Reading a minibinder interface on RsmD

A loop threonine near the start of the target chain stood out at this site, with leucine and methionine side chains from the binder gathered around it. The target was RsmD from Actinomycetota, the 16S rRNA (guanine(966)-N(2))-methyltransferase, and its partner was a three-helix minibinder of 66 residues. All structures and binding effects described here came from computation, not experiment.

Target sequence: MRVIAGTARGRRLAAPPGRDTRPTSDRVREALFSSIAAAVPGAAVCDLFAGSGALGIEALSRGAARATFVERDAGAVAAIRQNLRRTEVDDAGQVVHAEAAGFCRHPVGGPFDLLLCDPPYAVDSMVVGRLFEALRQAGGLAAGALVVVERDRRGPDPAADLPSFLAEDRRRSYGDTMLIYLHADEAMTT

Starting binder: EEAELQRLFELMREVRRELEREYAAFERRRGRLLTPKDRLGIYQRVMGGNPEAKRLYEKFMRPARR

Computed backbone of the complex, before any changes:
């Protein structure tokens, strides 16, 4: 797995310890960042289920001002820190070793312009929706923030479980992966 | 190519520091939090004032060939 574009283009990313973790394909990551290209420069980014940190690091490589990486697993946290050093964007990255729910109730590094959310497929969309609501209530999302959610295309449609303050702009499928692009209501005040 | 990428890295560190200063100044001046649109506008101004950073950024925004 490699950084696709920007200051860290071509740098290799280590996977978290453990086996059978299927990384987001380069195709999906390239499509995601092509779709949000205008939102990345200068942004405050949150990678809420960070894993290896590939999404947040790609954003930093493409000119995001800073990124917060949230990850509960100690092995994955170590991989994120290593990858930040490998890509030399560690001065713009903040790693939060925490469960997403705890982070969303008391966020640091926000308010965020761009929320990247690639939860394990076993995490129910209702739980994801509650995380977004908690983050909003805590003032962690900027008015007009862009939210990108990655889900299994074969699973239930997550739309009914996502909070009403998020309006869906579009969705795109790549094989069994679905990317959903939403924005936070600009009338929302933090 | 590697030397240019290292140069872009150094320039973008300077750009990020300037963005942080400009973001703070904007919030003080306007008395409100930045929006994504505000941040993008500031980013474009800062990059416009650094032609070398802008040139290298645009070069390396394309995926590596092969």
């Amino acid at each position: 797995m490699r950084v696709i574009a920007g200051t860290a283009r071509g740098r290799r990313l280590a996977a978290p310890p453990g086996r059978d973790t299927r990384p987001t394909s380069d195709r999906v990551r390239e499509a995601l960042f092509s779709s949000i290209a205008a939102a990345v420069p200068g942004a405050a980014v949150c990678d809420l289920f960070a894993g290896s940190g590939a999404l947040g690091i790609e954003a930093l490589s493409r000119g995001a001002a800073r990124a917060t990486f949230v990850e509960r697993d100690a092995g994955a946290v170590a991989a994120i820190r290593q990858n930040l050093r490998r890509t030399e964007v560690d001065d713009a990255g903040q790693v939060v070793h925490a469960e997403a729910a705890g982070f969303c109730r008391h966020p640091v590094g926000g308010p965020f312009d761009l929320l990247l959310c690639d939860p394990p497929y076993a995490v129910d969309s209702m739980v994801v929706g509650r995380l977004f609501e908690a983050l909003r209530q805590a003032g962690g999302l900027a008015a007009g923030a862009l939210v990108v959610v990655e889900r299994d295309r074969r699973g239930p449609d997550p739309a009914a479980d996502l909070p009403s303050f998020l309006a869906e702009d579009r969705r795109r499928s790549y094989g069994d992966t679905m990317l959903i692009y939403l924005h936070a209501d600009e009338a929302m005040t933090t | 190519e590697e030397a240019e990428l290292q140069r872009l890295f150094e320039l973008m560190r300077e750009v990020r520091r300037e963005l942080e200063r400009e973001y703070a100044a904007f919030e003080r001046r306007r008395g409100r939090l930045l929006t994504p649109k505000d941040r993008l506008g500031i980013y474009q101004r800062v990059m416009g004032g650094n032609p070398e950073a802008k040139r290298l950024y645009e070069k390396f925004m394309r995926p590596a060939r092969r």

The binder's first helix covered that threonine, target T7, and ran past target E88. Its second helix lay against target P41 and D113, while its third helix and tail met target R62 and the loop from I4 to R9. Some residue labels occur on both chains, so note which chain is meant.

Round 1. R16N+R62Q altered both ends of the interface. In helix 1, binder R16 had hydrogen-bonded to the backbone of target L60 and A64 and rested against A65 and A92; in the tail, binder R62 had made a backbone hydrogen bond to target R9. The variant was predicted to bind far more weakly and was dropped. It could not be placed reliably on the target. Asparagine may be too short to replace arginine's contacts, but the two changes were not separated.

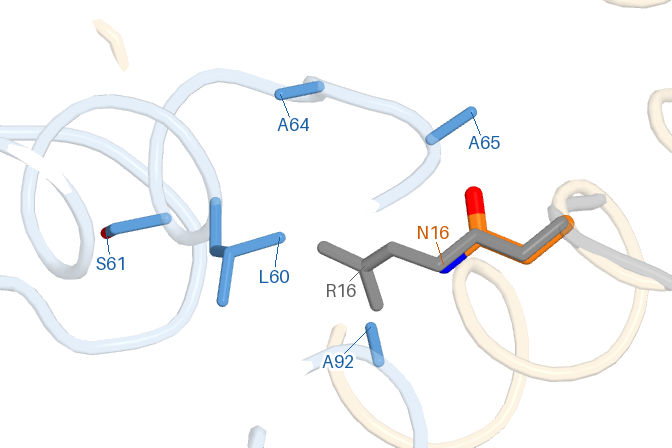
R16N near target L60, A64, A65 and A92, with the variant laid onto the earlier pose, the old side chain gray, the new one orange and target residues blue. Dashes in these pictures mark polar contacts in a single prediction; the description keeps to bonds found in a majority of the models.

Round 2. L5V shortened a helix 1 leucine that had leaned on target T7. By the model, this design was less likely to bind, so leucine stayed. Its position on the target was uncertain, leaving no contacts to read. Valine's shorter reach and poorer fit in helices are both plausible causes.

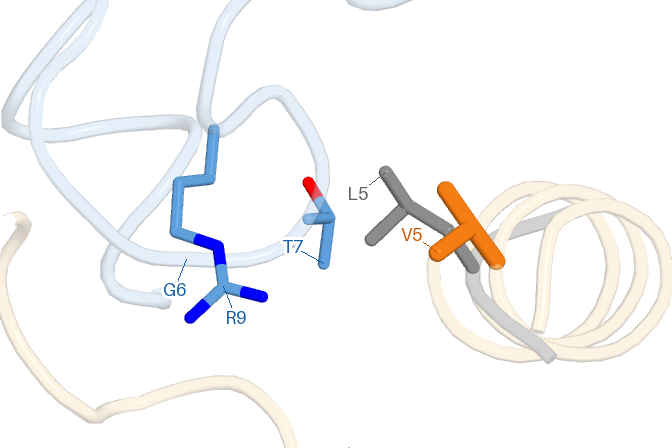
L5V beside target G6, T7 and R9.

Round 3. F9R replaced a helix 1 phenylalanine that had lain against target E88. Predicted to bind far more tightly, this became the best design so far. The arginine touched target T7 and E88 and hydrogen-bonded to the T7 backbone, despite sitting near the positive target R11. Salt bridges also appeared from binder E2 to target R11 and from binder R16 to target D91. A polar hydrogen-bond donor probably suited this spot better than a nonpolar ring.

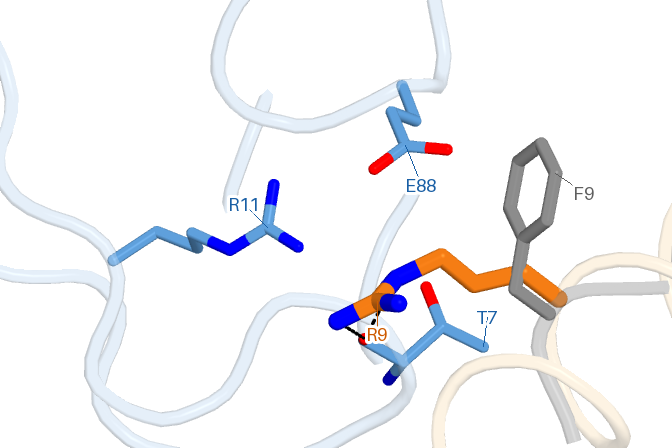
F9R among target T7, R11 and E88.

Round 4. F60W+R62Y changed the junction of helix 3 and the tail. Binder F60 had shared a backbone hydrogen bond with target G6 and touched target R9, which also bonded to the backbone of binder R62. The pair was predicted to destabilize the complex and was set aside. W60 still touched target R9, but both hydrogen bonds vanished and Y62 found no lasting partner. Binder L5 and A64 lost their contacts too, suggesting that the new rings disturbed how the binder sat along the loop.

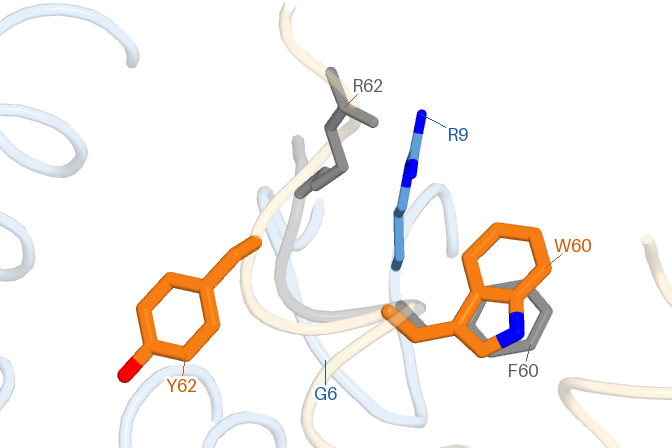
F60W+R62Y with target G6 and R9.

Round 5. P63W+A64Y put aromatic rings in the tail, where binder P63 had touched target I4, and binder A64 had paired backbones with I4 and contacted target R9. Weaker binding was predicted, and neither change was kept. W63 met target R9, and Y64 reached target I4, A5 and E30, but the backbone hydrogen bonds of binder positions 60, 62 and 64 were gone. The added packing apparently did not repay that loss.

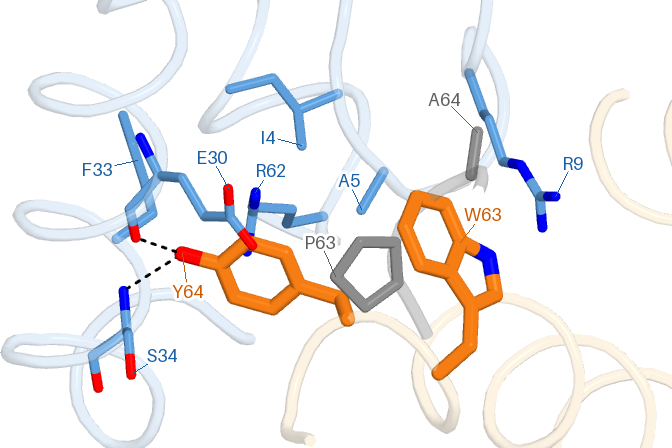
P63W+A64Y near target I4, A5, R9 and E30, with the old binder laid onto the new pose.

Round 6. R62W changed only the binder residue whose backbone bonded to target R9. Predicted binding was about the same, and arginine was retained. Tryptophan preserved the bond, which makes sense for a contact that does not use the side chain. Bulk at this position was evidently tolerable in itself.

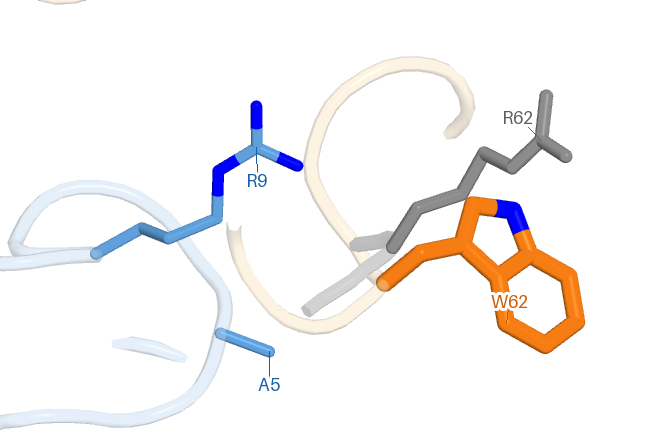
R62W beside target A5 and R9.

Round 7. R39K+Y43F changed helix 2. Binder R39 had formed a salt bridge with target D113 while lying near target R66, and binder Y43 had covered target P41 and G42. Together the changes were predicted to stabilize the complex, and they joined F9R in the best design so far. K39 kept the bridge without the close approach to target R66. Binder F43 and L40 both met target P41, although binder R16 lost its bridge to D91. Less repulsion or better nonpolar packing could explain the gain; neither change was tested alone.

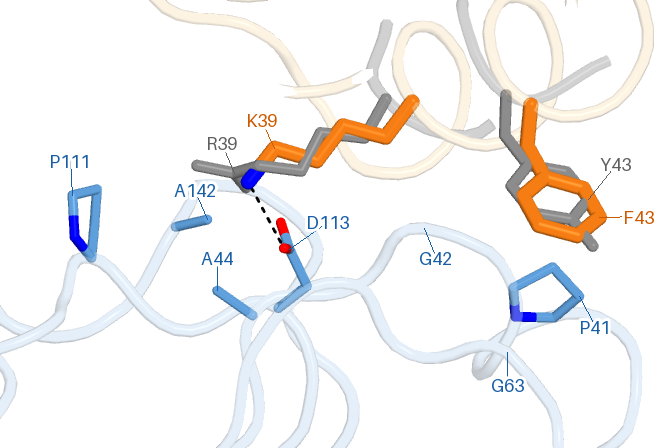
R39K+Y43F around target P41, G42 and D113.

Round 8. M12T replaced another helix 1 neighbor of target T7. The model rated the variant less likely to bind, and methionine remained. Threonine still touched T7, and binder R13 and R16 gained polar contacts with target D91 and A65, respectively, while binder A64 lost its backbone bond to target I4. These contacts give no clear explanation, though a short, branched side chain may support the helix less well.

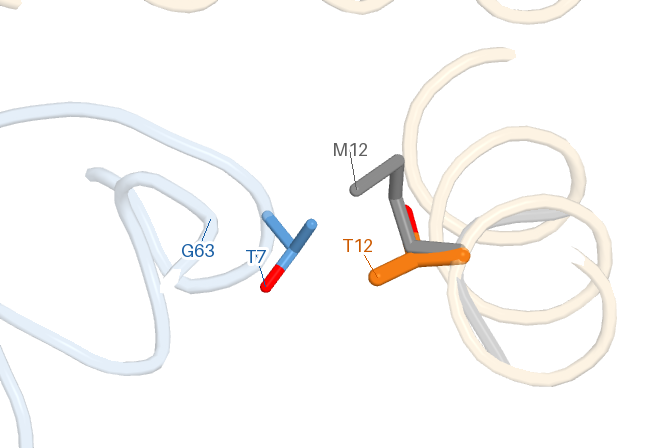
M12T with target T7 and G63.

Round 9. E1D shortened the binder's first residue, a salt-bridge partner of target R9. Modelled binding hardly moved, so the change was not carried forward. Aspartate kept the bridge, and binder F43 picked up a contact with target G42. A flexible chain end can probably position either acid.

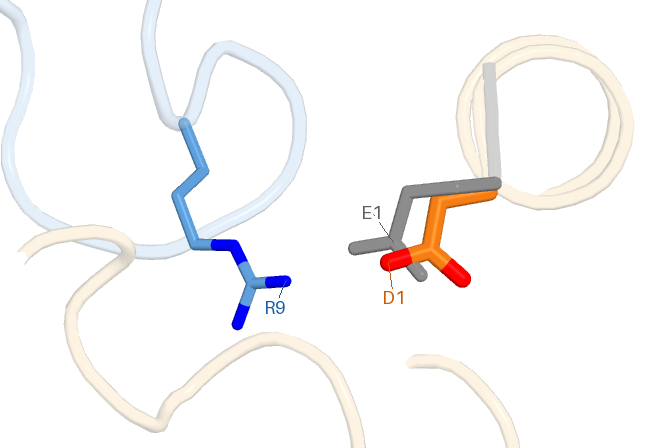
E1D next to target R9.

Round 10. R65N removed a charge from a binder tail position with no persistent target contact. The complex was predicted to be about as stable as before, and arginine stayed. Asparagine found no regular partner either, which likely explains the indifference.

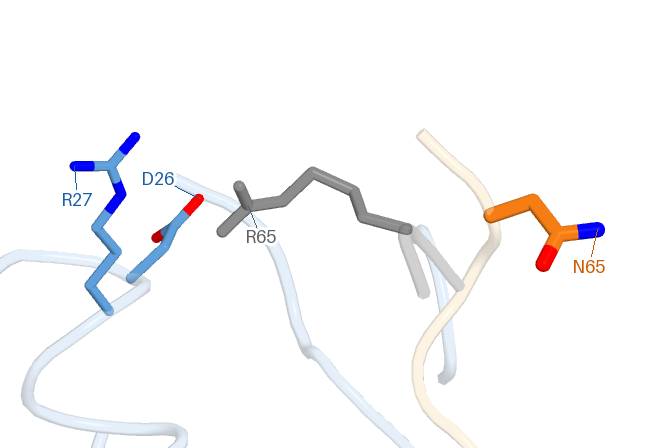
R65N with target D26 and R27.

Round 11. M61Y exchanged a helix 3 methionine that had rested on target R62. This variant was expected to bind more weakly and was discarded. Tyrosine touched the same arginine, so the contacts alone do not account for the result. A flexible methionine may mold to that surface better than a rigid ring.

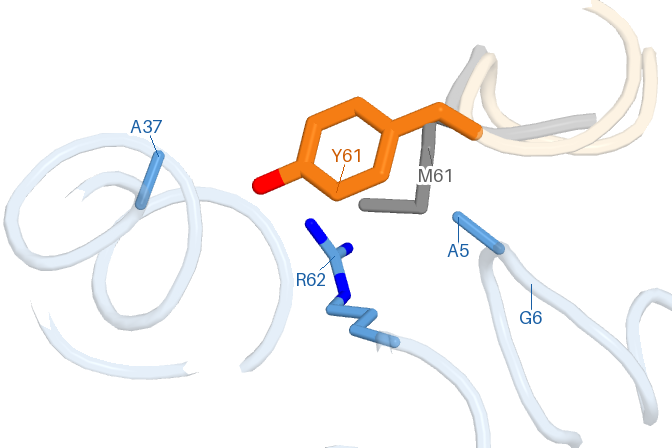
M61Y among target A5, G6, A37 and R62.

Round 12. R13H+L40I involved binder R13 in helix 1, by now salt-bridged to target E88, and binder L40 in helix 2, which lay against target P41. The design was far less likely to bind, by the model, and was not kept. H13 hydrogen-bonded to target D91 instead, while I40 only grazed target A38 and A39. Losing the charge pair, the proline contact or both could have been responsible.

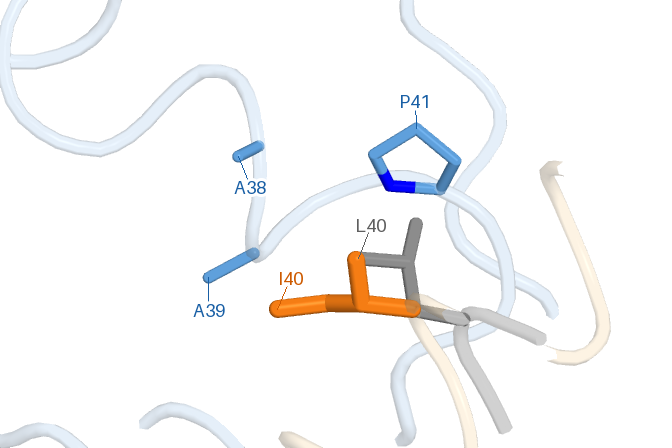
L40I near target A38, A39 and P41.

Round 13. E2W+R9N changed two helix 1 charges. Binder E2 had paired with target R11, and binder R9 had bonded to the target T7 backbone and bridged to E88. Predicted affinity stayed roughly level, leaving the best design so far unchanged. W2 made no lasting contact, and N9 hydrogen-bonded to the target E88 backbone. Binder R13 traded its E88 bridge for one with target D90, also contacting D91 and the E88 backbone, while binder R16 lost its hydrogen bonds to target L60 and A64. Position 9 may therefore need polarity more than charge, though the rearrangement could have masked a cost.

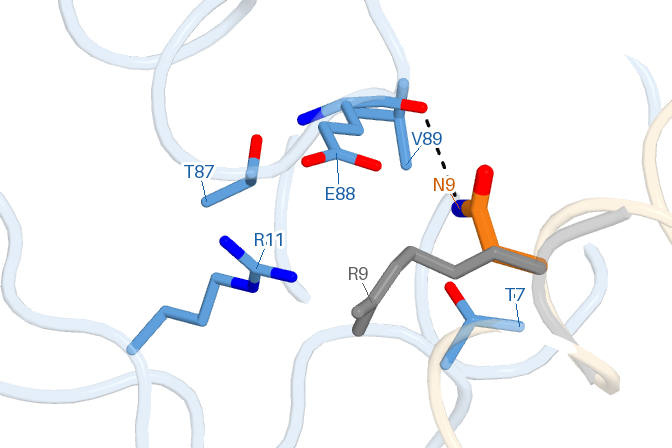
Binder R9N with target T7, R11 and E88.

Round 14. Y23F+Y57H replaced two binder tyrosines. Y23 in helix 1 had hydrogen-bonded to the target G42 backbone, and Y57 in helix 3 had lain against target R62 and bonded to its backbone. The combination was predicted to destabilize the complex, so both tyrosines stayed. F23 still touched G42, and H57 merely brushed target R62 and G63. Both hydrogen bonds were lost, suggesting that at least one well-placed hydroxyl mattered.

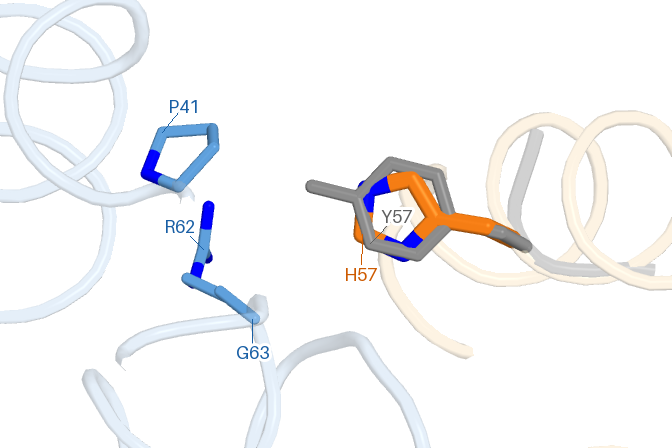
Y57H near target P41, R62 and G63.

Round 15. L40R put a charge where the helix 2 leucine had touched target P41. The variant was about as likely to bind, by the model, and leucine was retained. Arginine only skimmed target A38 and P41, so close packing here seemed dispensable. That points toward R13H in round 12, although a penalty specific to isoleucine remains possible.

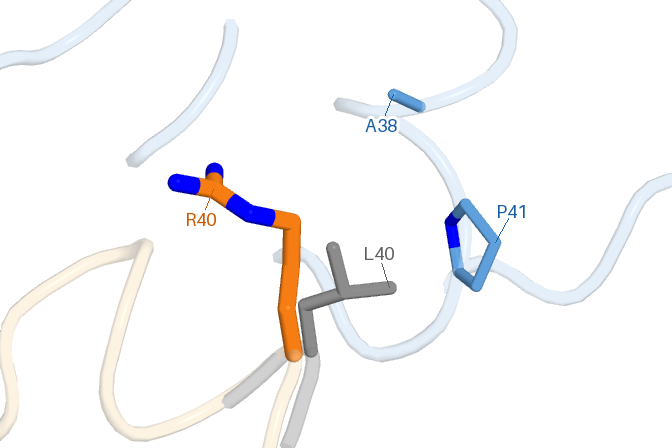
L40R beside target A38 and P41.

The best design overall was the one from round 7, carrying F9R+R39K+Y43F. It was predicted to bind far more tightly than the start, with a confidently modelled interface.

Final binder: EEAELQRLRELMREVRRELEREYAAFERRRGRLLTPKDKLGIFQRVMGGNPEAKRLYEKFMRPARR

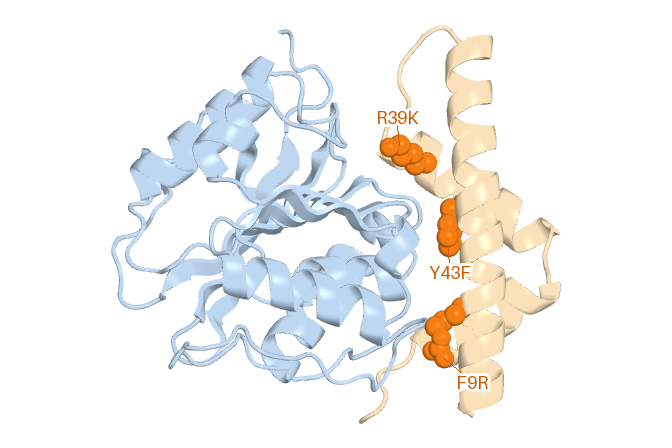
The whole final complex, with the target pale blue, the binder pale orange and the side chains of F9R+R39K+Y43F as orange spheres.

On binder helix 1, the predictions favored long nonpolar side chains at L5 and M12, which surrounded target T7 together with the untested L8. Position 9 did best with a polar hydrogen-bond donor facing target E88. On helix 2, they favored lysine at 39 opposite target D113 combined with phenylalanine at 43 against target P41, and on helix 3, flexible M61 against target R62. Arginines at binder 13 and 16 and tyrosines at 23 and 57 also looked worth keeping, though that evidence came from paired changes.

Binder positions 60 to 64 appeared to depend on backbone hydrogen bonds to the target's I4 to R9 loop, whereas positions 1, 2 and 65 tolerated the replacements tried, as did 40 with arginine and 62 with tryptophan. The predictions argued against short, branched residues beside target T7, phenylalanine at binder 9, tyrosine at 61, and pairs of bulky rings that disrupt the tail's backbone bonds.